Client: My target is a polymerase nucleotidyl transferase domain-containing protein from Geomicrobium sp. JCM 19037.

Target sequence: METLMEVAKAIADTYDTHLPYAELLLVGGSVARGRADEDSDLELNVLWKNPPSDDDRLKPIGVHKGTLLEFYPFEENEWSESYEINGLKIEMSHYLTEYAMQTIEDVLVQYDPAIDKQWLISSIQDGIALGNEEWFHHLQQRVMCYPEVEKRDDRPF

Starting nanobody: QVQLQESGGGLVQAGGSLRLSCAASGSISSFYAIGWYRQAPGKEREFVAGILIYDVTAYADSVKGRFTISRDNAKNTVYLQMNSLKPEDTAVYYCAVLLDRRGAYSFRNADGYDYWGQGTQVTVSS

Predicted starting complex, target first:
């Protein structure tokens, strides 16, 4: 009977215990939007003060006895992996906090229309933080006034 | 140099089980990854299963749910438990070791492995 949010909190606890340079863990995707069902993946995003090592990215998987599905190196400003815990698929994306902050500046102040930057803004708008909730709430309020999410070409509805 | 010796192969009927072992001359707790590969006649060598640091596991889609990789650090041995065997699992099975932490993603690429065993034959009859 463990919910996706309960699994997310367990993973966040592992990050808090073992990975001090991980500054923020966000729940995203259908779970964050309140649309998850029994077949939904758990989408998580982590912001880092410093680049995560492969060890940093593998340790939480090992703690939770996960089975690795995909494991990608740094590419296009992101590290990513996917794994399963008891049949539940976890999709994990990692970014530098500095990159996330620069992306917010680029979009909100410099009006940069790049679609990948718009996607990251949308992820912040919809995200649920597990830890550092006050800081993230203030950040989220700043980006909530940005209207482009409803008008992006890659979101036909 | 690391020496790897596979054992546990043999002939088994479809639906049966086998357990392969890979004994290593070095301490397996220091290896970045230990993998199992297989090669059937006329086919390319393919990834079967791997166990990485922190006991993170990985499996090829064709064996997921049927095969289980594990290790015993005290015996310097990695195991591949193969259940629900099918004729298409017939192959020579190889154990391999990746020592270097240069990239966890390379564990699925045979060219990245540092040392290989000699292989053990698994034959699954219908």
């Amino acid at each position: 009977m463990e919910t996706l949010m309960e699994v997310a909190k367990a993973i966040a606890d592992t990050y808090d215990t073992h990975l001090p340079y991980a500054e923020l863990l966000l729940v995203g995707g259908s779970v964050a939007r309140g649309r998850a069902d029994e077949d939904s993946d758990l989408e998580l995003n982590v912001l880092w003060k410093n680049p995560p090592s492969d060890d940093d990215r593998l340790k939480p998987i090992g703690v939770h006895k996960g089975t690795l599905l995909e494991f990608y190196p740094f590419e296009e400003n992101e590290w990513s992996e996917s794994y399963e815990i008891n049949g539940l698929k976890i999709e994990m994306s990692h970014y530098l906090t500095e990159y996330a902050m620069q992306t917010i500046e680029d979009v909100l102040v410099q009006y940069d229309p790049a679609i990948d930057k718009q996607w990251l803004i949308s992820s912040i708008q919809d995200g649920i933080a597990l830890g550092n909730e006050e800081w993230f709430h203030h950040l989220q309020q700043r980006v909530m006034c940005y209207p482009e999410v409803e008008k992006r070409d890659d979101r036909p509805f | 140099q690391v020496q790897l010796q596979e054992s546990g192969g043999g002939l088994v009927q479809a639906g049966g089980s086998l357990r392969l072992s890979c004994a290593a001359s070095g301490s397996i707790s220091s290896f970045y990854a230990i993998g199992w590969y297989r090669q059937a006649p006329g086919k390319e060598r393919e990834f079967v299963a791997g166990i990485l640091i922190y006991d993170v596991t990985a499996y090829a889609d064709s064996v997921k749910g049927r095969f289980t990789i594990s290790r015993d650090n005290a015996k310097n041995t990695v195991y591949l438990q193969m259940n629900s065997l099918k004729p298409e699992d017939t192959a020579v099975y190889y154990c391999a070791v990746l020592l270097d932490r240069r990239g966890a993603y390379s564990f699925r690429n045979a060219d990245g492995y540092d040392y290989w065993g000699q292989g053990t034959q698994v034959t699954v009859s219908s």

How does it sit, numbering each chain sequentially?

Consultant: The binder's CDR2 lies against the target helix carrying Asp55, Leu58 and Lys59, and pairs backbones with the target strand at Leu68. CDR3 reaches target Asp55, Phe71 and Pro73, while framework Lys64 forms a salt bridge with target Glu84. These structures and all binding outcomes are predictions, with no measurements behind them.

Client: Binder Tyr59 rests on target Thr67. Is Y59R a gain, a loss or neutral?

Consultant: Neutral, by prediction. Arginine keeps that contact and adds a salt bridge to target Glu84, but binder Leu52 leaves target Leu58. The changes may cancel, and the starting design stays the parent.

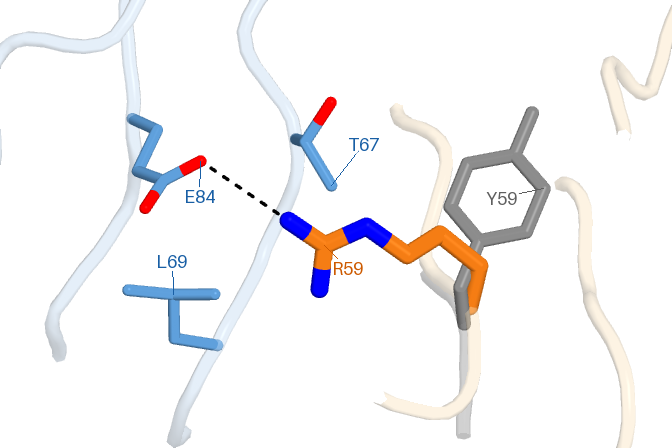
Y59R near Thr67, Leu69 and Glu84, with the old side chain gray, the new one orange and these target residues blue. Throughout, dashed lines are the polar contacts of just the one model drawn; some don't hold up in repeat predictions, and the text doesn't count them.

Client: Binder Leu52 touches target Leu58. If built, would L52A beat the parent?

Consultant: Probably not; it should fall far short. Alanine makes no steady contact, and is presumably too small to fill this hydrophobic space.

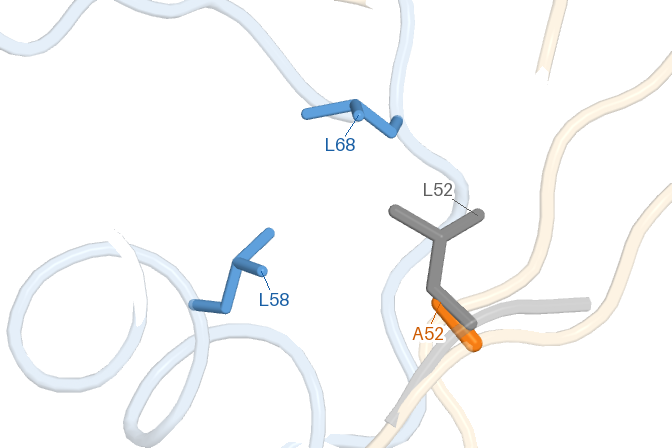
L52A beside target Leu58 and Leu68.

Client: Binder Arg102 and Asn109 have no steady target contact. Does R102D with N109S leave binding intact?

Consultant: Yes, predicted binding is essentially untouched. Neither new residue engages the target, which may explain why even a charge reversal is tolerated. The parent stays.

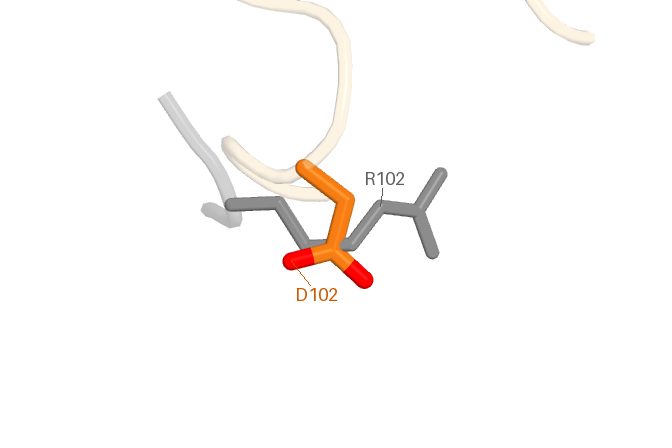
R102D, with no target residue close enough to draw.

Client: Binder Tyr54 hydrogen-bonds to target Asp55 and lies across it, Leu58 and Lys59; binder Gly103 has no steady partner. How would you label Y54V with G103Y?

Consultant: A large predicted loss. Valine reaches only target Leu58, the new tyrosine finds no partner, and binder Thr57 loses its hydrogen bond to target Thr67. Reduced helix coverage is a plausible cause, though either mutation could contribute.

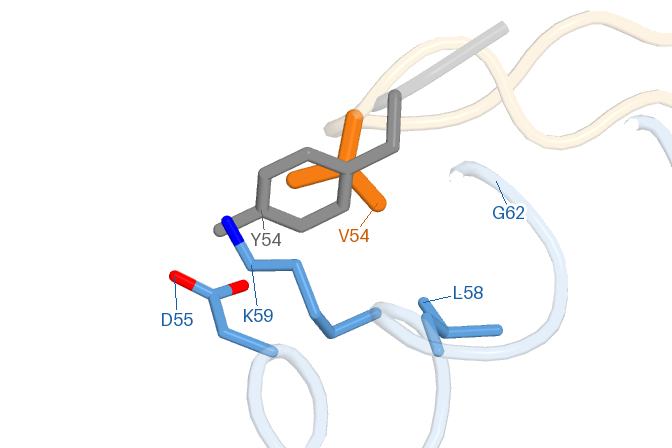
Y54V against target Asp55, Leu58 and Lys59.

Client: Would Y54I alone, replacing that same helix-covering ring, beat the parent?

Consultant: Probably not; it is expected to be far worse. This candidate cannot be placed reliably on the target, so there are no contacts to read. Hydrophobicity alone seems insufficient here.

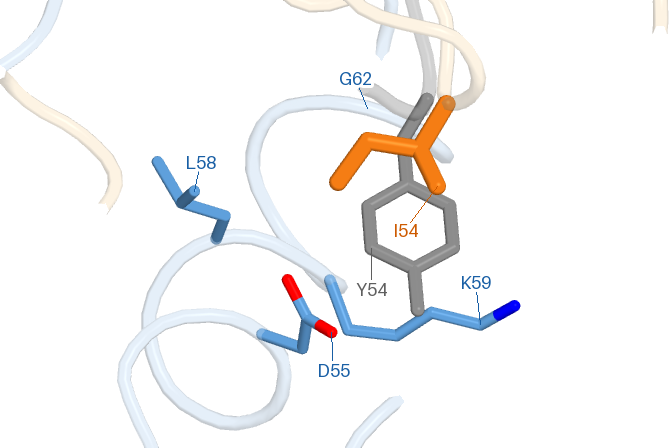
Y54I near target Asp55, Leu58 and Lys59.

Client: Y54F removes the hydroxyl from that tyrosine, which bonds to target Asp55. Does binding survive?

Consultant: Yes, and it is predicted to improve. Phenylalanine still covers target Asp55, Leu58 and Lys59, and binder Tyr105 gains a hydrogen bond to target Arg57. The broad, flat ring appears to matter, while the hydroxyl is dispensable. This candidate becomes the parent.

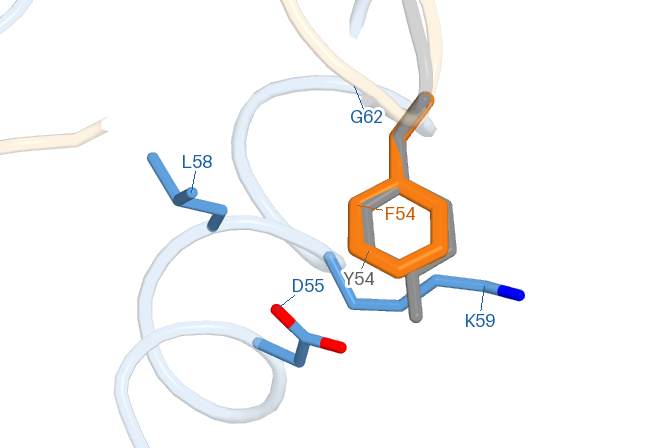
Y54F against target Asp55, Leu58 and Lys59.

Client: Binder Thr57 hydrogen-bonds to target Thr67 and pairs backbones with target Leu68. Is T57I a gain, a loss or neutral?

Consultant: A computed loss. The backbone pairing survives, but isoleucine has no hydroxyl to offer Thr67, the likely cost. Binder Tyr105 also loses touch with target Arg57 and Tyr72.

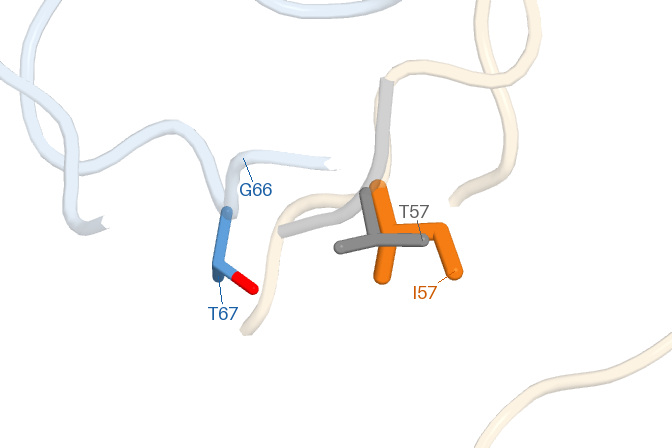
T57I beside target Gly66 and Thr67.

Client: Binder Tyr32 touches target Leu58, and binder Phe54 covers the helix. Would Y32L with F54I outdo the parent?

Consultant: Probably not; it should fall far behind. No trustworthy pose emerges. That echoes the earlier isoleucine at binder position 54, so the effect of Y32L itself is unknown.

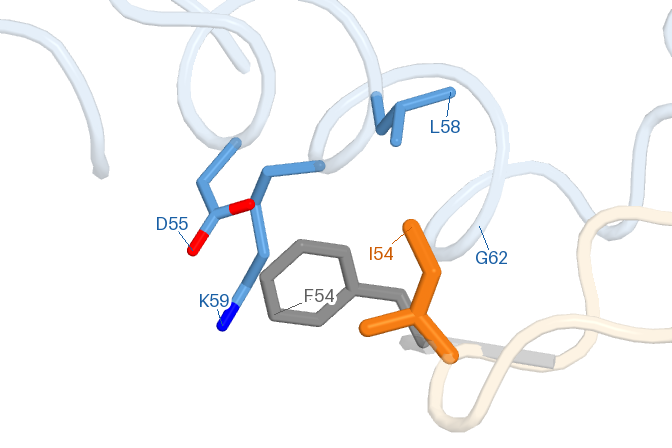
F54I laid onto the earlier design's pose, near target Asp55, Leu58 and Lys59.

Client: Binder Tyr105 hydrogen-bonds to target Asp54 and Arg57 and nestles against Phe71, Tyr72 and Pro73. Does Y105L, with the helix-facing reversion F54Y, leave binding intact?

Consultant: No, it impairs predicted binding. Leucine touches target Leu58 and Phe71 and bonds to Asp54 through its backbone, but gives up Arg57, Tyr72 and Pro73. The restored tyrosine still covers the helix, yet undoes an earlier gain, so leucine's share is unclear.

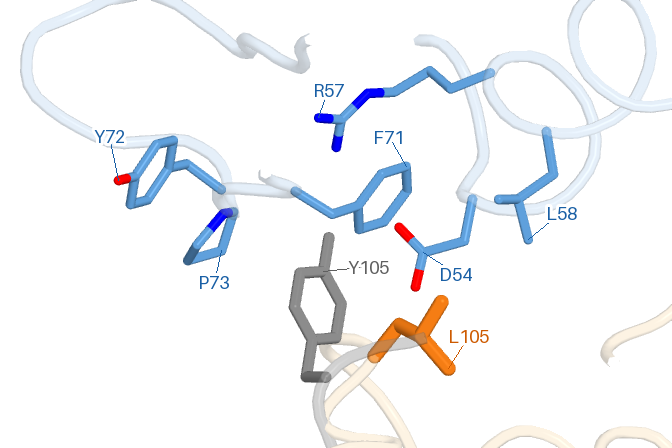
Y105L among target Asp54, Leu58, Phe71, Tyr72 and Pro73.

Client: Binder Gly103 has no steady contact, and Ala104 touches target Phe71. What label fits G103R with A104L?

Consultant: A predicted gain, and both mutations enter the parent. Leucine spans target Asp54, Leu58 and Phe71, while arginine finds no steady partner. Better filling between helix and strand is plausible, but neither mutation is assessed alone.

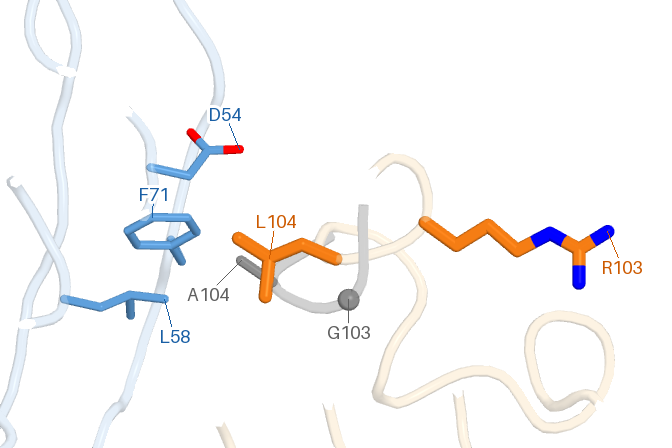
A104L and G103R with target Asp54, Leu58 and Phe71.

Client: Binder Arg101 forms a salt bridge with target Asp55. If built, would R101Y beat this parent?

Consultant: Probably not; it is expected to fall short. Tyrosine only grazes target Asp54, and a neutral ring may suit this acidic patch less than a positive side chain does.

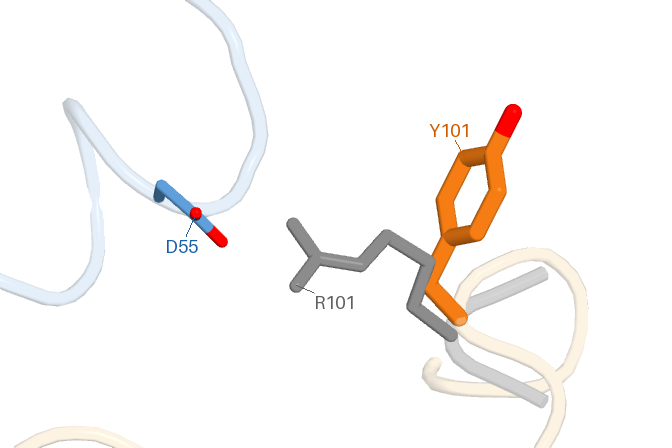
R101Y near target Asp55.

Client: Binder Tyr105 now bonds to target Asp54 and lies against Phe71, Tyr72 and Pro73. Does Y105G preserve binding?

Consultant: No, modelled binding weakens. Glycine merely brushes target Phe71. Binder Ile53 picks up target Asp55 and Leu58, apparently too little to replace the ring.

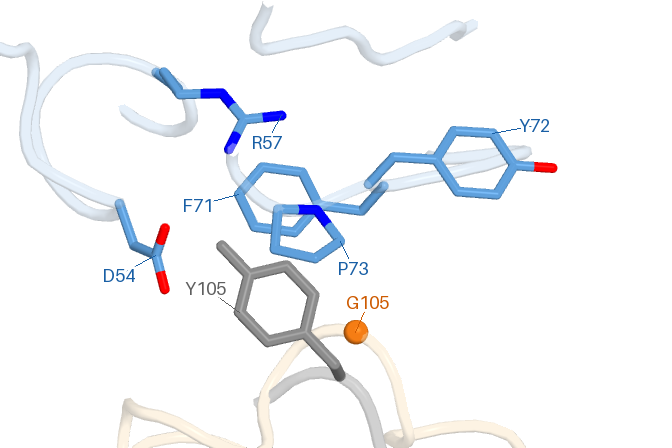
Y105G with target Asp54, Phe71, Tyr72 and Pro73.

Client: Binder Phe107 rests on target Leu68, and binder Arg108 hydrogen-bonds to the backbone of target Leu68 and Leu69. Gain, loss or neutral for F107L with R108M?

Consultant: A predicted loss. The new leucine makes no steady contact, and methionine, lacking arginine's hydrogen-bond donors, just skims Leu69. Either could loosen the hold on the strand.

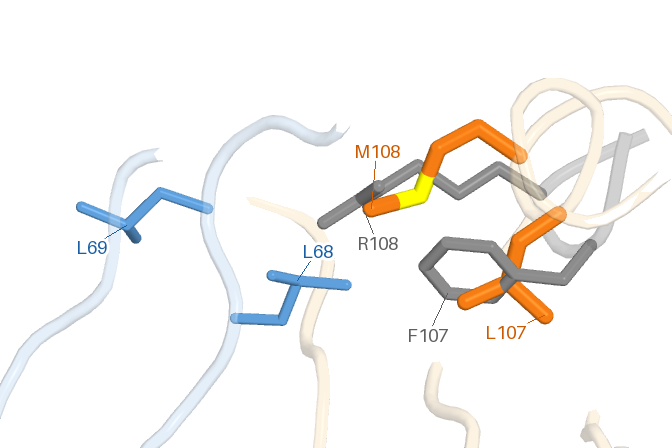
R108M and F107L beside target Leu68 and Leu69.

Client: R101P replaces the arginine paired with target Asp55, and Y105F the tyrosine bonded to target Asp54. Would they together beat the parent?

Consultant: Probably not; the prediction is far worse. Proline hardly reaches target Asp54, while phenylalanine keeps Phe71, Tyr72 and Pro73 but loses Asp54. Dropping both polar links may be responsible, or proline may distort the loop.

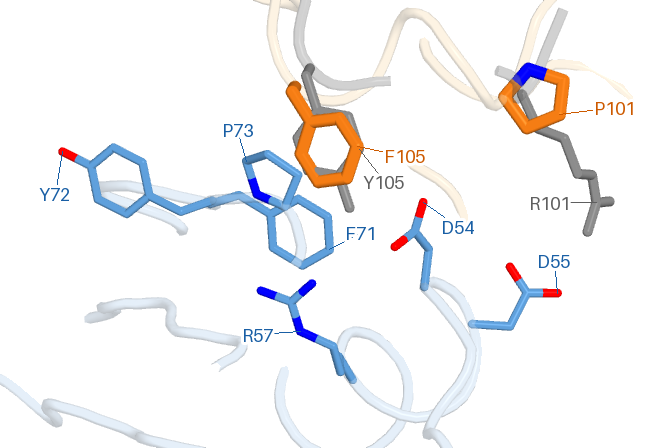
Y105F and R101P near target Asp54, Asp55, Phe71 and Pro73.

Client: Binder Tyr59 touches target Thr67, and binder Tyr105 covers the patch around target Phe71. Does Y59K with Y105K leave binding intact?

Consultant: No, predicted binding suffers badly. Binder Lys59 scarcely meets Thr67, and binder Lys105 retains only target Pro73. Slender, charged chains probably replace these rings poorly, though their effects cannot be separated.

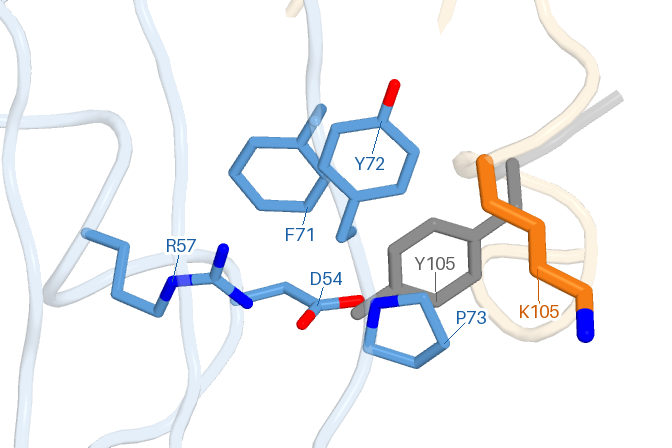
Y105K with target Asp54, Phe71, Tyr72 and Pro73.

Client: Binder Ala33 has no steady contact, and Arg101 pairs with target Asp55. How would you label A33V with R101K?

Consultant: A predicted gain, so both are kept. Neither new residue holds a steady target contact, and the salt bridge disappears. The contacts do not explain this result.

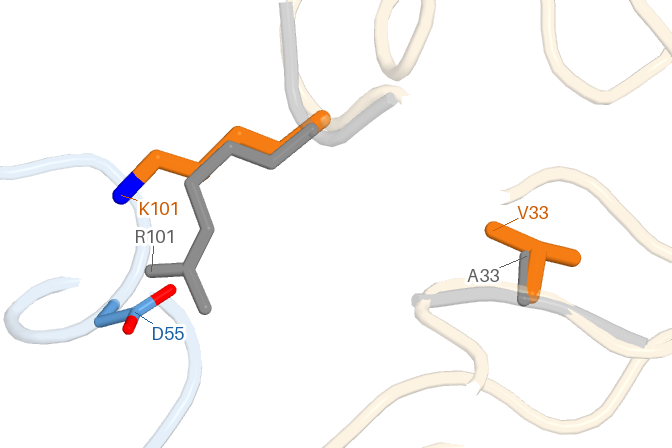
R101K and A33V with target Asp55.

Client: Which design is best overall?

Consultant: The one carrying A33V, Y54F, R101K, G103R and A104L. It is predicted to bind far better than the start, with a confidently modelled interface.

Final sequence: QVQLQESGGGLVQAGGSLRLSCAASGSISSFYVIGWYRQAPGKEREFVAGILIFDVTAYADSVKGRFTISRDNAKNTVYLQMNSLKPEDTAVYYCAVLLDKRRLYSFRNADGYDYWGQGTQVTVSS

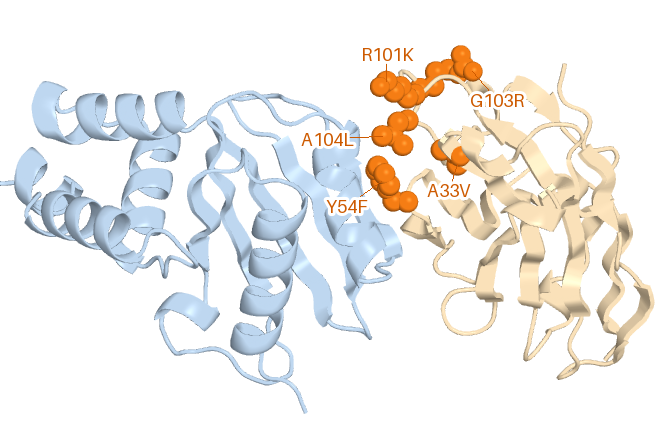
The final complex, target pale blue and binder pale orange, with side chains that differ from the start as orange spheres.

Client: What does this target want from a binder?

Consultant: The predictions favor an aromatic ring at binder position 54, preferably phenylalanine, across target Asp55, Leu58 and Lys59. They favor binder Tyr105 bonding to target Asp54 and covering Phe71 through Pro73, with binder Leu104 alongside, although that leucine's benefit is seen only together with Arg103.

Along the target strand, they favor keeping the binder's Thr57 hydroxyl and its Phe107 and Arg108 pair, which supply packing and hydrogen bonds to the target backbone. Binder position 101 seems to prefer a positive side chain, even without a steady salt bridge.

In the binder, they argue against shrinking Leu52 to alanine, putting branched aliphatic residues at 54, using tyrosine or proline at 101, or removing the ring at 105.